# Designing a nanobody against the autoproteolytic subunit of DNA polymerase V

Our target was the autoproteolytic subunit of bacterial translesion error-prone DNA polymerase V.

Target sequence: MAVGALACARHRLPLAGEAVPAGFPSPAEEYLERPLDLNEYVAPRPEATFFVRVSGDSMIGAGIHHGDLLVVDRSQEPRPGNVVIALVDGEFTVKRLVREGEGLVLAPENEAYAPIALTPETEFSVWGVVRHVVHRV

Starting nanobody, numbered sequentially along the chain: QVQLQESGGGLVQAGGSLRLSCAASGFTVNGKNMGWYRQAPGKEREFVAAITLLDVTYYADSVKGRFTISRDNAKNTVYLQMNSLKPEDTAVYYCAAKLLIGGRFYTYWGQGTQVTVSS

The two are predicted to dock like this:
């Protein structure tokens, strides 16, 4: 698994003050708010933040596609509903952690893939919690 | 170095209760797959209970409803509360941890603590 650490440079860039409706132009004069530093936005704890490249398509229902860049926090405790990077039976995977009944499941966001039940027999470890996806259009 | 130390075993009458403790060192118990197993003389070691990510718990059918596994992250300790004990619960009880080290999973065991339930 290829992992990149966050560099802690500060670059403030303009943030629009209003949402831009698709297919309808908005006046530009009122869109500027306080400048946005993307590193501060995506990585409030930069020392625990890593970038991971996505391979495969098991999470397309969550808007995560092959080649996307994941922003991953390794200091955050995983909770149900999080998208996580986990090591399961020797293989890294990106899945949604969900509670089903009295147990936990690593669920894909693609119907072509089967969920992974997390039982006492399963060898697993959550490596980090995915906070953001950077998707190039 | 990873170490697990059980305590709290002993002799108890049927219907009684005991609480076993498993103090861990060399790793933090929070979020880890921790369990209790037991072995009666002449029998194979068998699963009793496990606590996993988000404190999700699992129990062998023979102990469900009577035993409760829990952990205290501040004390780095896992517990097994055993209620309504039966003579069939007599065994050496072992704490186990399944840990990822160097990209591989290993199971670590404690030394065991004897539980004897008299009728």

Every structure here was modelled, so each effect on binding is a prediction rather than a measurement.

## Round 1: Asn30→Lys, Leu53→Phe, Leu54→Trp and Phe105→Val

With Asn30→Lys, Leu53→Phe, Leu54→Trp and Phe105→Val, predicted binding came out far weaker than for the parent, our name for the best design so far. Binder Asn30 had hydrogen-bonded to target Glu77, the leucines had covered target residues including Pro78, Pro80 and Leu104, and binder Phe105 had lain against target Leu87 and Glu123 through Ser125. The variant could not be placed reliably, and we could blame no single substitution.

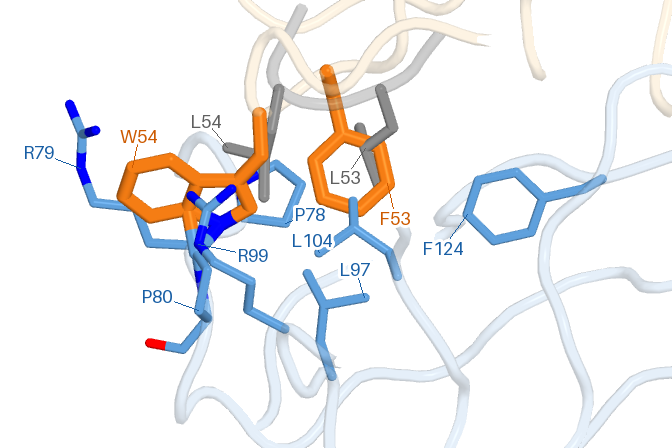
Leu53→Phe and Leu54→Trp near target Pro78, Pro80 and Leu104, with old side chains gray, new ones orange and target residues blue. The close-ups each come from a single predicted structure, whose polar contacts are dashed; a bond that most other predictions lack is treated as absent in the text.

## Round 2: Asn30→Tyr

The Asn30→Tyr variant lost much of its predicted affinity. In the parent, this CDR1 amide hydrogen-bonded to target Glu77; with tyrosine, no convincing complex formed. Perhaps a bulky, rigid ring did not fit beside that carboxylate.

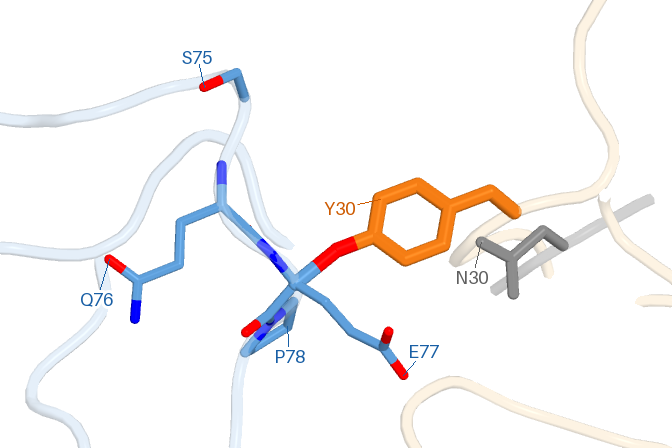
Asn30→Tyr beside target Gln76, Glu77 and Pro78.

## Round 3: Leu54→Gln

Leu54→Gln, placed in the parent, shifted modelled binding very unfavorably. This CDR2 leucine had rested on target Arg79, Pro80 and Leu104, whereas the variant had no dependable binding orientation. A polar amide probably made a poor partner for those largely hydrocarbon surfaces.

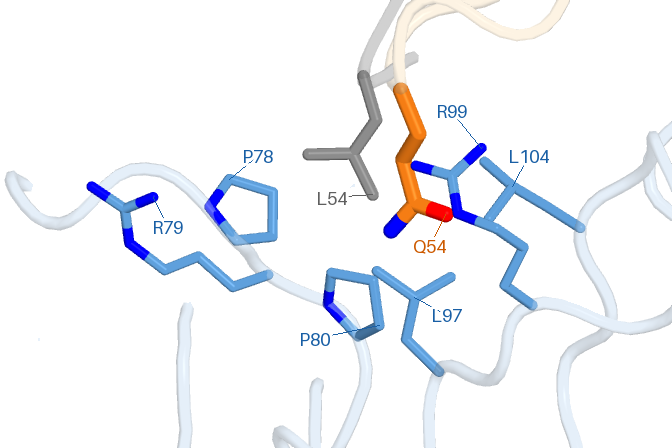
Leu54→Gln, overlaid on the parent's pose, near target Arg79, Pro80 and Leu104.

## Round 4: Asn30→Ser, Leu53→Gly, Tyr58→Phe and Ile101→Val

Asn30→Ser, Leu53→Gly, Tyr58→Phe and Ile101→Val yielded a binder predicted to grip far less firmly than the parent. Glycine removed a side chain that had touched target Pro78, Leu97, Leu104 and Phe124, and phenylalanine lacked the hydroxyl for bonding to the backbone of target Leu118. Binder Ile101 had made no lasting contact. With four changes and no trustworthy complex, the cause stayed open.

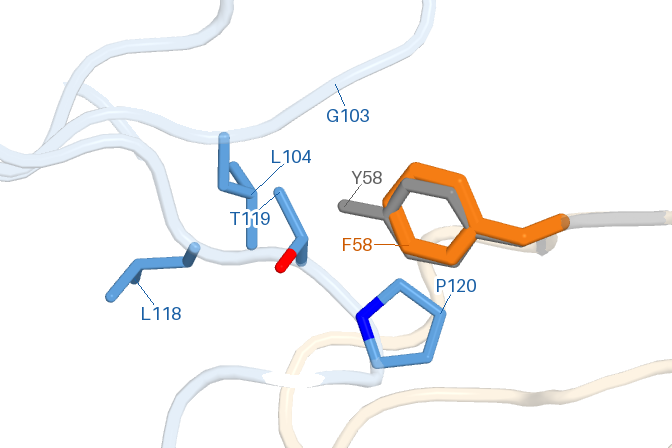
Tyr58→Phe, overlaid on the parent's pose, near target Leu118, Thr119 and Pro120.

## Round 5: Tyr58→Trp

Next came Tyr58→Trp; relative to the parent, predicted binding improved. Tryptophan gave up the hydrogen bond to the backbone of target Leu118, kept contact with target Thr119 and Pro120, and added packing against target Leu118 and Phe124. Binder Thr52 also reached target Phe124, while binder Ala50, Leu53 and Leu54 lost some contact. The broader ring apparently repaid these losses by covering more nonpolar surface, and we carried it forward.

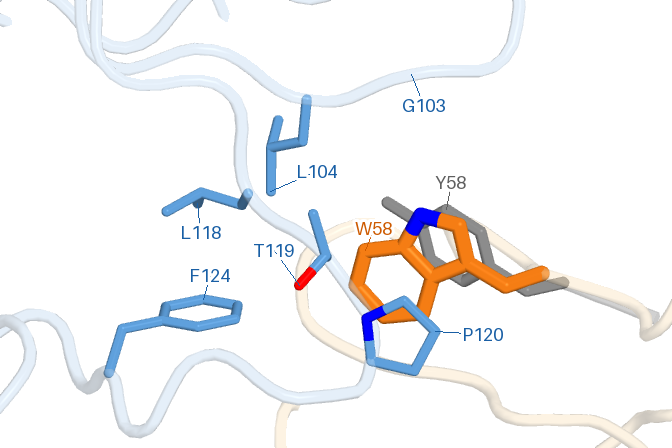
Tyr58→Trp among target Leu118, Thr119, Pro120 and Phe124.

## Round 6: Leu53→Val

With Leu53→Val, computed binding came out stronger than for the parent. Valine held on to target Leu97 and Leu104 and traded target Pro78 for Val126, while binder Leu54 regained target Leu104. In this setting, the shorter side chain may have let the loop settle more comfortably. Val53 joined the parent.

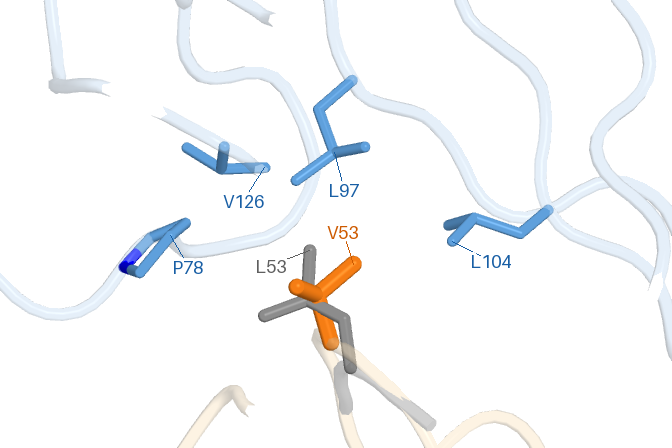
Leu53→Val among target Pro78, Leu97, Leu104 and Val126.

## Round 7: Thr52→Ser, Gly103→Leu and Phe105→Leu

The variant with Thr52→Ser, Gly103→Leu and Phe105→Leu gained predicted affinity. In CDR3, binder Gly103 had only grazed target Leu87, but leucine reached the aromatic side chains of target Phe92 and Trp127. Binder Leu100 also met that tryptophan, and binder Lys98 formed a salt bridge with target Glu123.

Meanwhile, binder Ser52 scarcely reached the target, and binder Leu105 lost target Leu87 and Ser125. The new hydrophobic contacts plausibly outweighed those losses, although no substitution was tested alone. All three went forward.

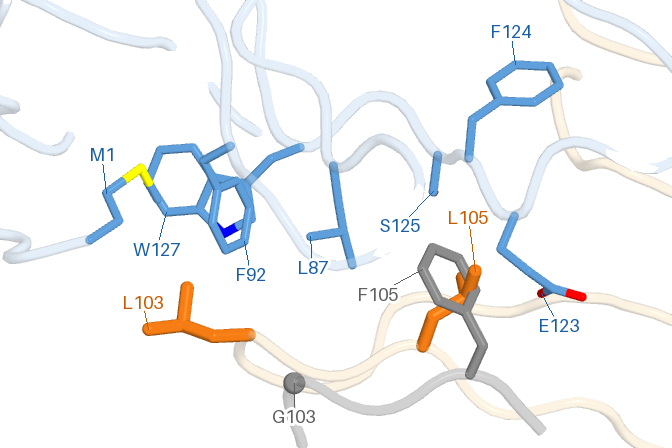
Phe105→Leu and Gly103→Leu near target Leu87, Phe92, Phe124 and Trp127.

## Round 8: Trp58→Phe

Trp58→Phe, placed in this parent, shifted predicted binding sharply for the worse. Phenylalanine kept target Thr119 and Pro120 and picked up Leu118, but let go of target Leu104 and Phe124. That target phenylalanine also lost binder Leu105 while gaining binder Val53. With these particular neighbours, the smaller ring seemed to leave the hydrophobic patch underfilled, and tryptophan stayed.

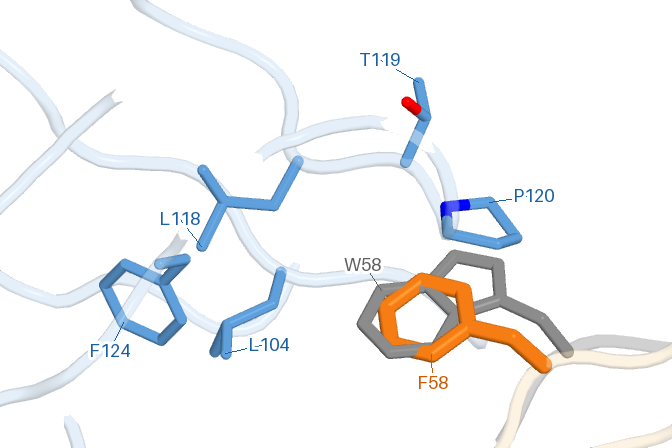
Trp58→Phe near target Leu104, Leu118, Pro120 and Phe124.

## Round 9: Asn30→Gln, Asn33→Phe and Asp55→Gln

Asn30→Gln, Asn33→Phe and Asp55→Gln yielded a binder expected to grip about as firmly as the parent. Binder Gln30 touched target Glu77 without the hydrogen bond. Binder position 33 exchanged a bond to the backbone of target Phe124 for packing against target Pro120, and position 55 still only brushed target Arg99. Binder Lys98 swapped its salt bridge for a bond to the backbone of target Thr122. Gains and losses may have cancelled, and we kept the parent.

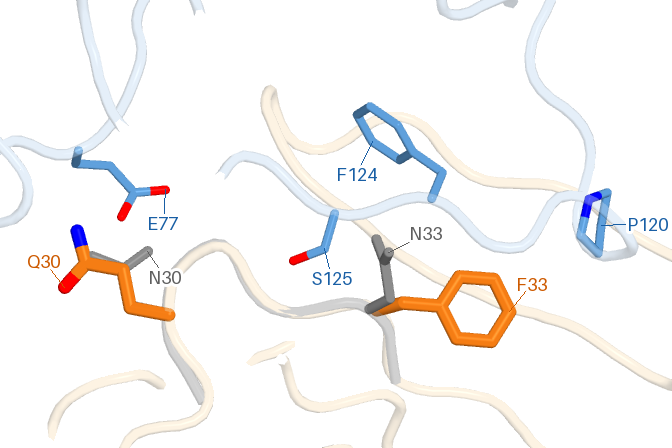
Asn33→Phe and Asn30→Gln near target Glu77, Pro120 and Phe124.

## Round 10: Ser52→Ile

Then came Ser52→Ile; modelled binding remained essentially unchanged. Like serine, isoleucine hardly met the target. Around it, binder Val53 moved from target Leu97 and Leu104 to target Pro78 and Phe124, and binder Trp58 gained target Leu118. Packing appeared merely redistributed, and the parent stood.

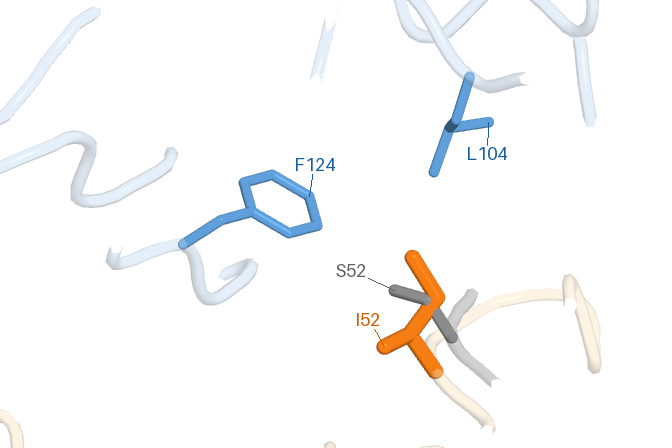
Ser52→Ile beside target Leu104 and Phe124.

## Round 11: Val53→Leu

With Val53→Leu, predicted binding came out about equal to the parent's. Either side chain touched target Leu97 and Leu104, although binder Leu54 now lost those residues and target Arg79. The contacts did not explain why this cost so little after valine's advantage in round 6. Valine stayed.

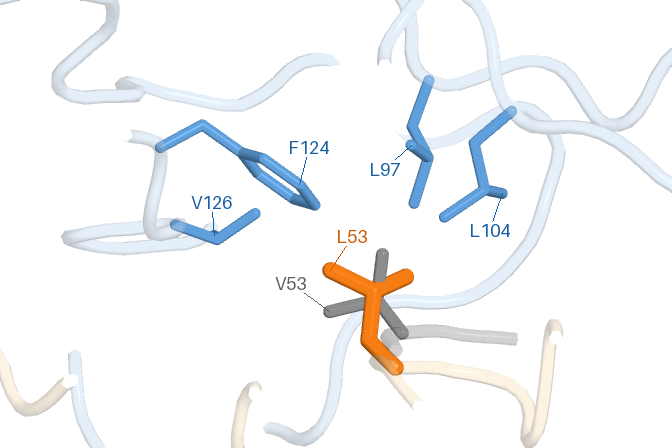
Val53→Leu among target Leu97, Leu104, Phe124 and Val126.

## Round 12: Val53→Phe, Trp58→Lys, Leu103→Gly and Leu105→Phe

The variant with Val53→Phe, Trp58→Lys, Leu103→Gly and Leu105→Phe lost a great deal of computed affinity. No credible complex emerged. Lysine put a charge where tryptophan had covered target Leu104, Pro120 and Phe124, and glycine removed the side chain that had reached target Phe92 and Trp127. Either could have hurt, as could crowding at binder position 53.

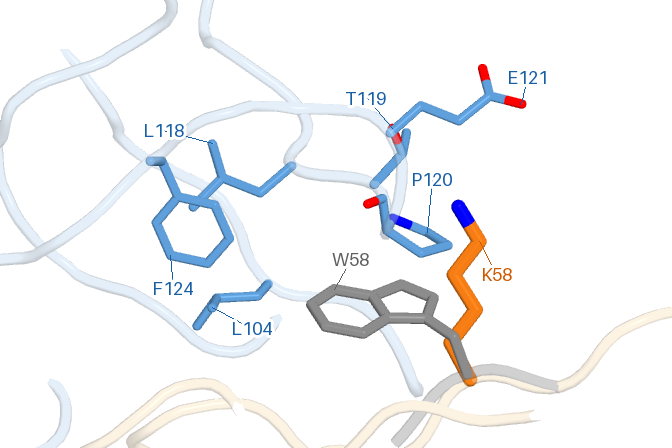
Trp58→Lys, overlaid on the parent's pose, near target Leu104, Pro120 and Phe124.

## Round 13: Asn30→Ser, Trp58→Arg and Leu103→Gly

Placing Asn30→Ser, Trp58→Arg and Leu103→Gly in the parent shifted predicted binding very unfavorably. Again a charge replaced the ring, the CDR3 leucine disappeared, and the binder's placement was uncertain. Serine may also have been too short to reach target Glu77. Lost hydrophobic coverage was a likely cause, but we could not apportion it.

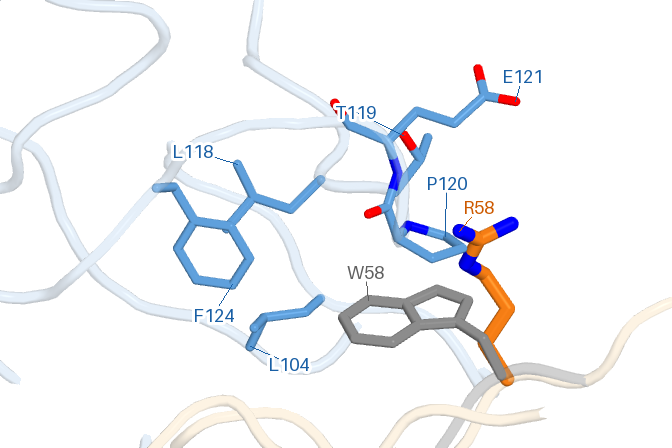
Trp58→Arg, overlaid on the parent's pose, near target Pro120, Glu121 and Phe124.

## Round 14: Ser52→Ile, Trp58→Tyr, Leu103→Gly and Leu105→Phe

Ser52→Ile, Trp58→Tyr, Leu103→Gly and Leu105→Phe yielded a binder predicted to grip less firmly than the parent. Binder Ile52 now leaned on target Leu118 and Phe124, and binder Tyr58 and Phe105 recovered their original contacts. However, glycine abandoned target Phe92 and Trp127, binder Val53 left target Leu97 and Leu104, and the backbone of binder Leu54 lost a hydrogen bond to target Arg99. The losses apparently dominated.

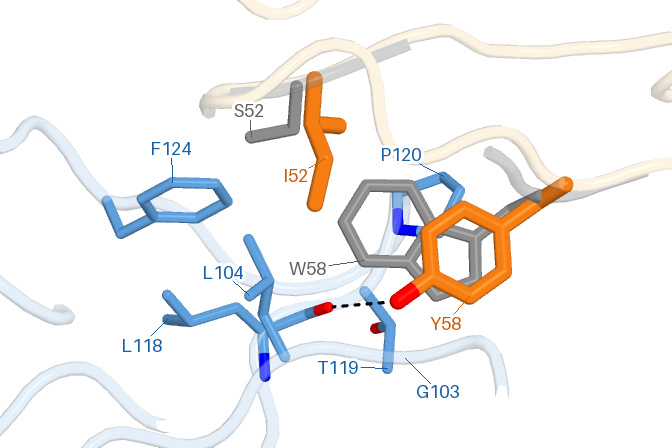
Trp58→Tyr and Ser52→Ile near target Leu118, Pro120 and Phe124.

## Round 15: Val56→Asn

For Val56→Asn, computed binding deteriorated relative to the parent. Valine had sat against target Arg99, Gly103 and Leu104. Asparagine kept the leucine contact and hydrogen-bonded to the arginine, but lost the glycine. The new bond probably could not repay both the lost packing and the cost of stripping water from an amide.

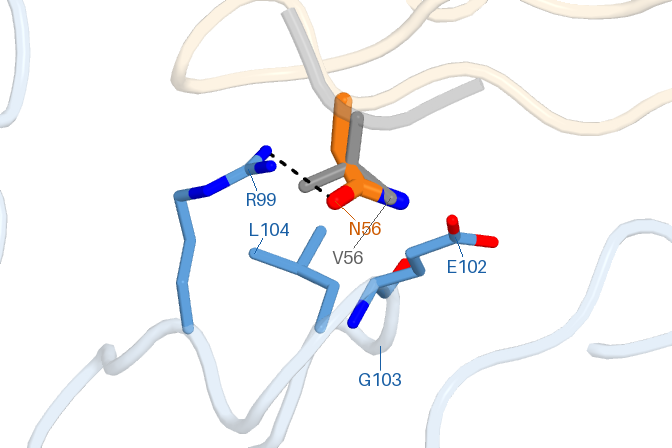
Val56→Asn beside target Arg99, Gly103 and Leu104.

## Round 16: Val53→Lys

With Val53→Lys, predicted binding came out far weaker than for the parent. Valine had nestled against target Leu97 and Leu104, and the lysine variant found no well-defined place on the target. Those leucines presumably offered nothing to stabilize a buried charge.

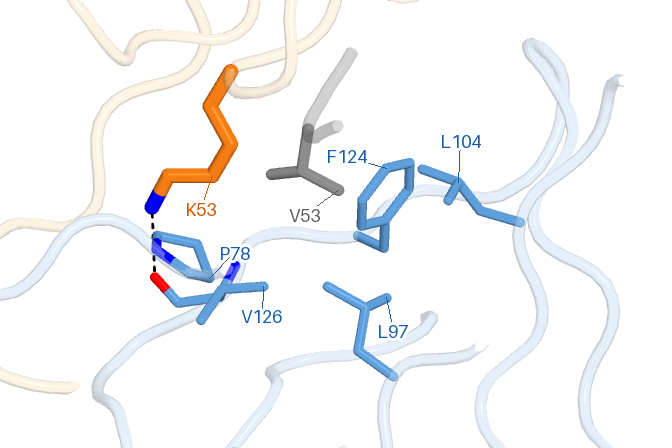
Val53→Lys among target Leu97, Leu104 and Phe124.

## Round 17: Gly102→Ala

The Gly102→Ala variant roughly kept its predicted affinity. Glycine had only skimmed target Trp127, and alanine made no persistent contact, so the added methyl group probably lay outside the interface. We retained glycine.

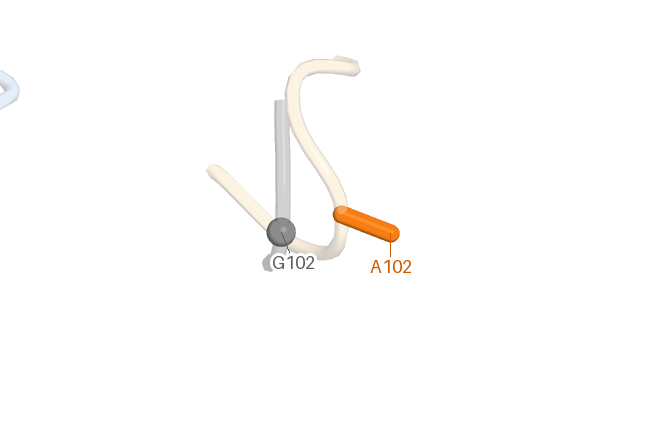
Gly102→Ala, with no target residue near enough to draw.

## Round 18: Ser52→Ile, Val53→Leu, Trp58→Phe and Leu105→Phe

Ser52→Ile, Val53→Leu, Trp58→Phe and Leu105→Phe, placed together in the parent, shifted predicted binding favorably. Binder Ile52 engaged target Leu118 and Phe124, and binder Leu53 added target Pro78 and Phe124. The ring at binder position 58 withdrew to target Thr119 and Pro120, while binder Phe105 recovered target Leu87 and Ser125. Binder Asn33 moved its hydrogen bond from the backbone of target Phe124 to that of Pro120.

Recall that, alone, the first two substitutions had been neutral and the third very damaging. Perhaps the smaller ring made room for isoleucine, which filled space that tryptophan had vacated, but no variant isolated that pair. All four were kept.

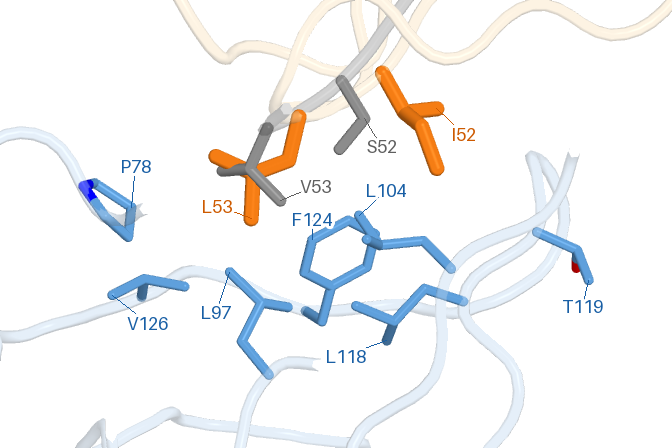
Val53→Leu and Ser52→Ile among target Pro78, Leu97, Leu104, Leu118 and Phe124.

## The resulting design: Thr52→Ile, Tyr58→Phe and Gly103→Leu

Round 18 gave the best design overall. It differed from the start by only these three substitutions, yet its predicted binding was far stronger and its interface was modelled with confidence.

Final sequence: QVQLQESGGGLVQAGGSLRLSCAASGFTVNGKNMGWYRQAPGKEREFVAAIILLDVTFYADSVKGRFTISRDNAKNTVYLQMNSLKPEDTAVYYCAAKLLIGLRFYTYWGQGTQVTVSS

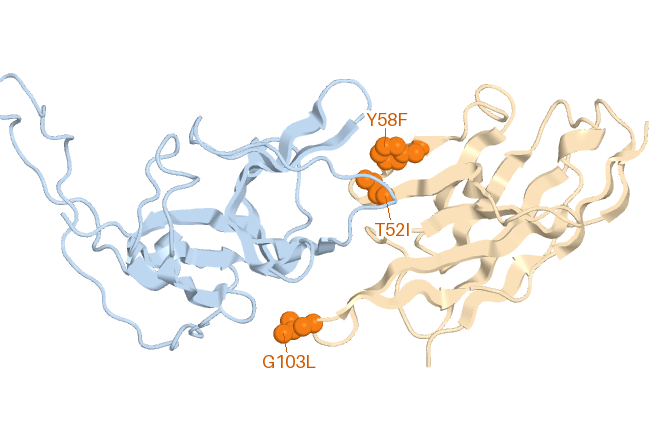
The whole final complex, with the target pale blue, the binder pale orange and side chains that differ from the start as orange spheres.

## What this target wants from a binder

So what did the predictions favor? Above all, they favored a hydrophobic CDR2. Binder Ile52, Leu53, Leu54 and Val56 covered the patch formed by target Pro78, Pro80, Leu97, Leu104, Leu118 and Phe124, with valine also acceptable at position 53. Binder position 58 did best with an aromatic ring over target Thr119 and Pro120, matched to its companions: tryptophan with a small residue at 52, or phenylalanine with Ile52, Leu53 and Phe105.

In CDR3, the favored design set Leu100 and Phe105 against target Leu87, and Leu103 against target Phe92. Polar groups completed the interface, with binder Asn30 bonding to target Glu77, and binder Asn33 and Lys98 to the backbone of target Pro120.

The predictions argued against lysine at binder position 53, polar amides at 54 and 56, tyrosine at 30, and shrinking Trp58 to phenylalanine on its own. Positive charges at 58 and a return to glycine at 103 also fared poorly, though these were tested only alongside other substitutions. Overall, the models favored nonpolar side chains whose sizes were chosen together.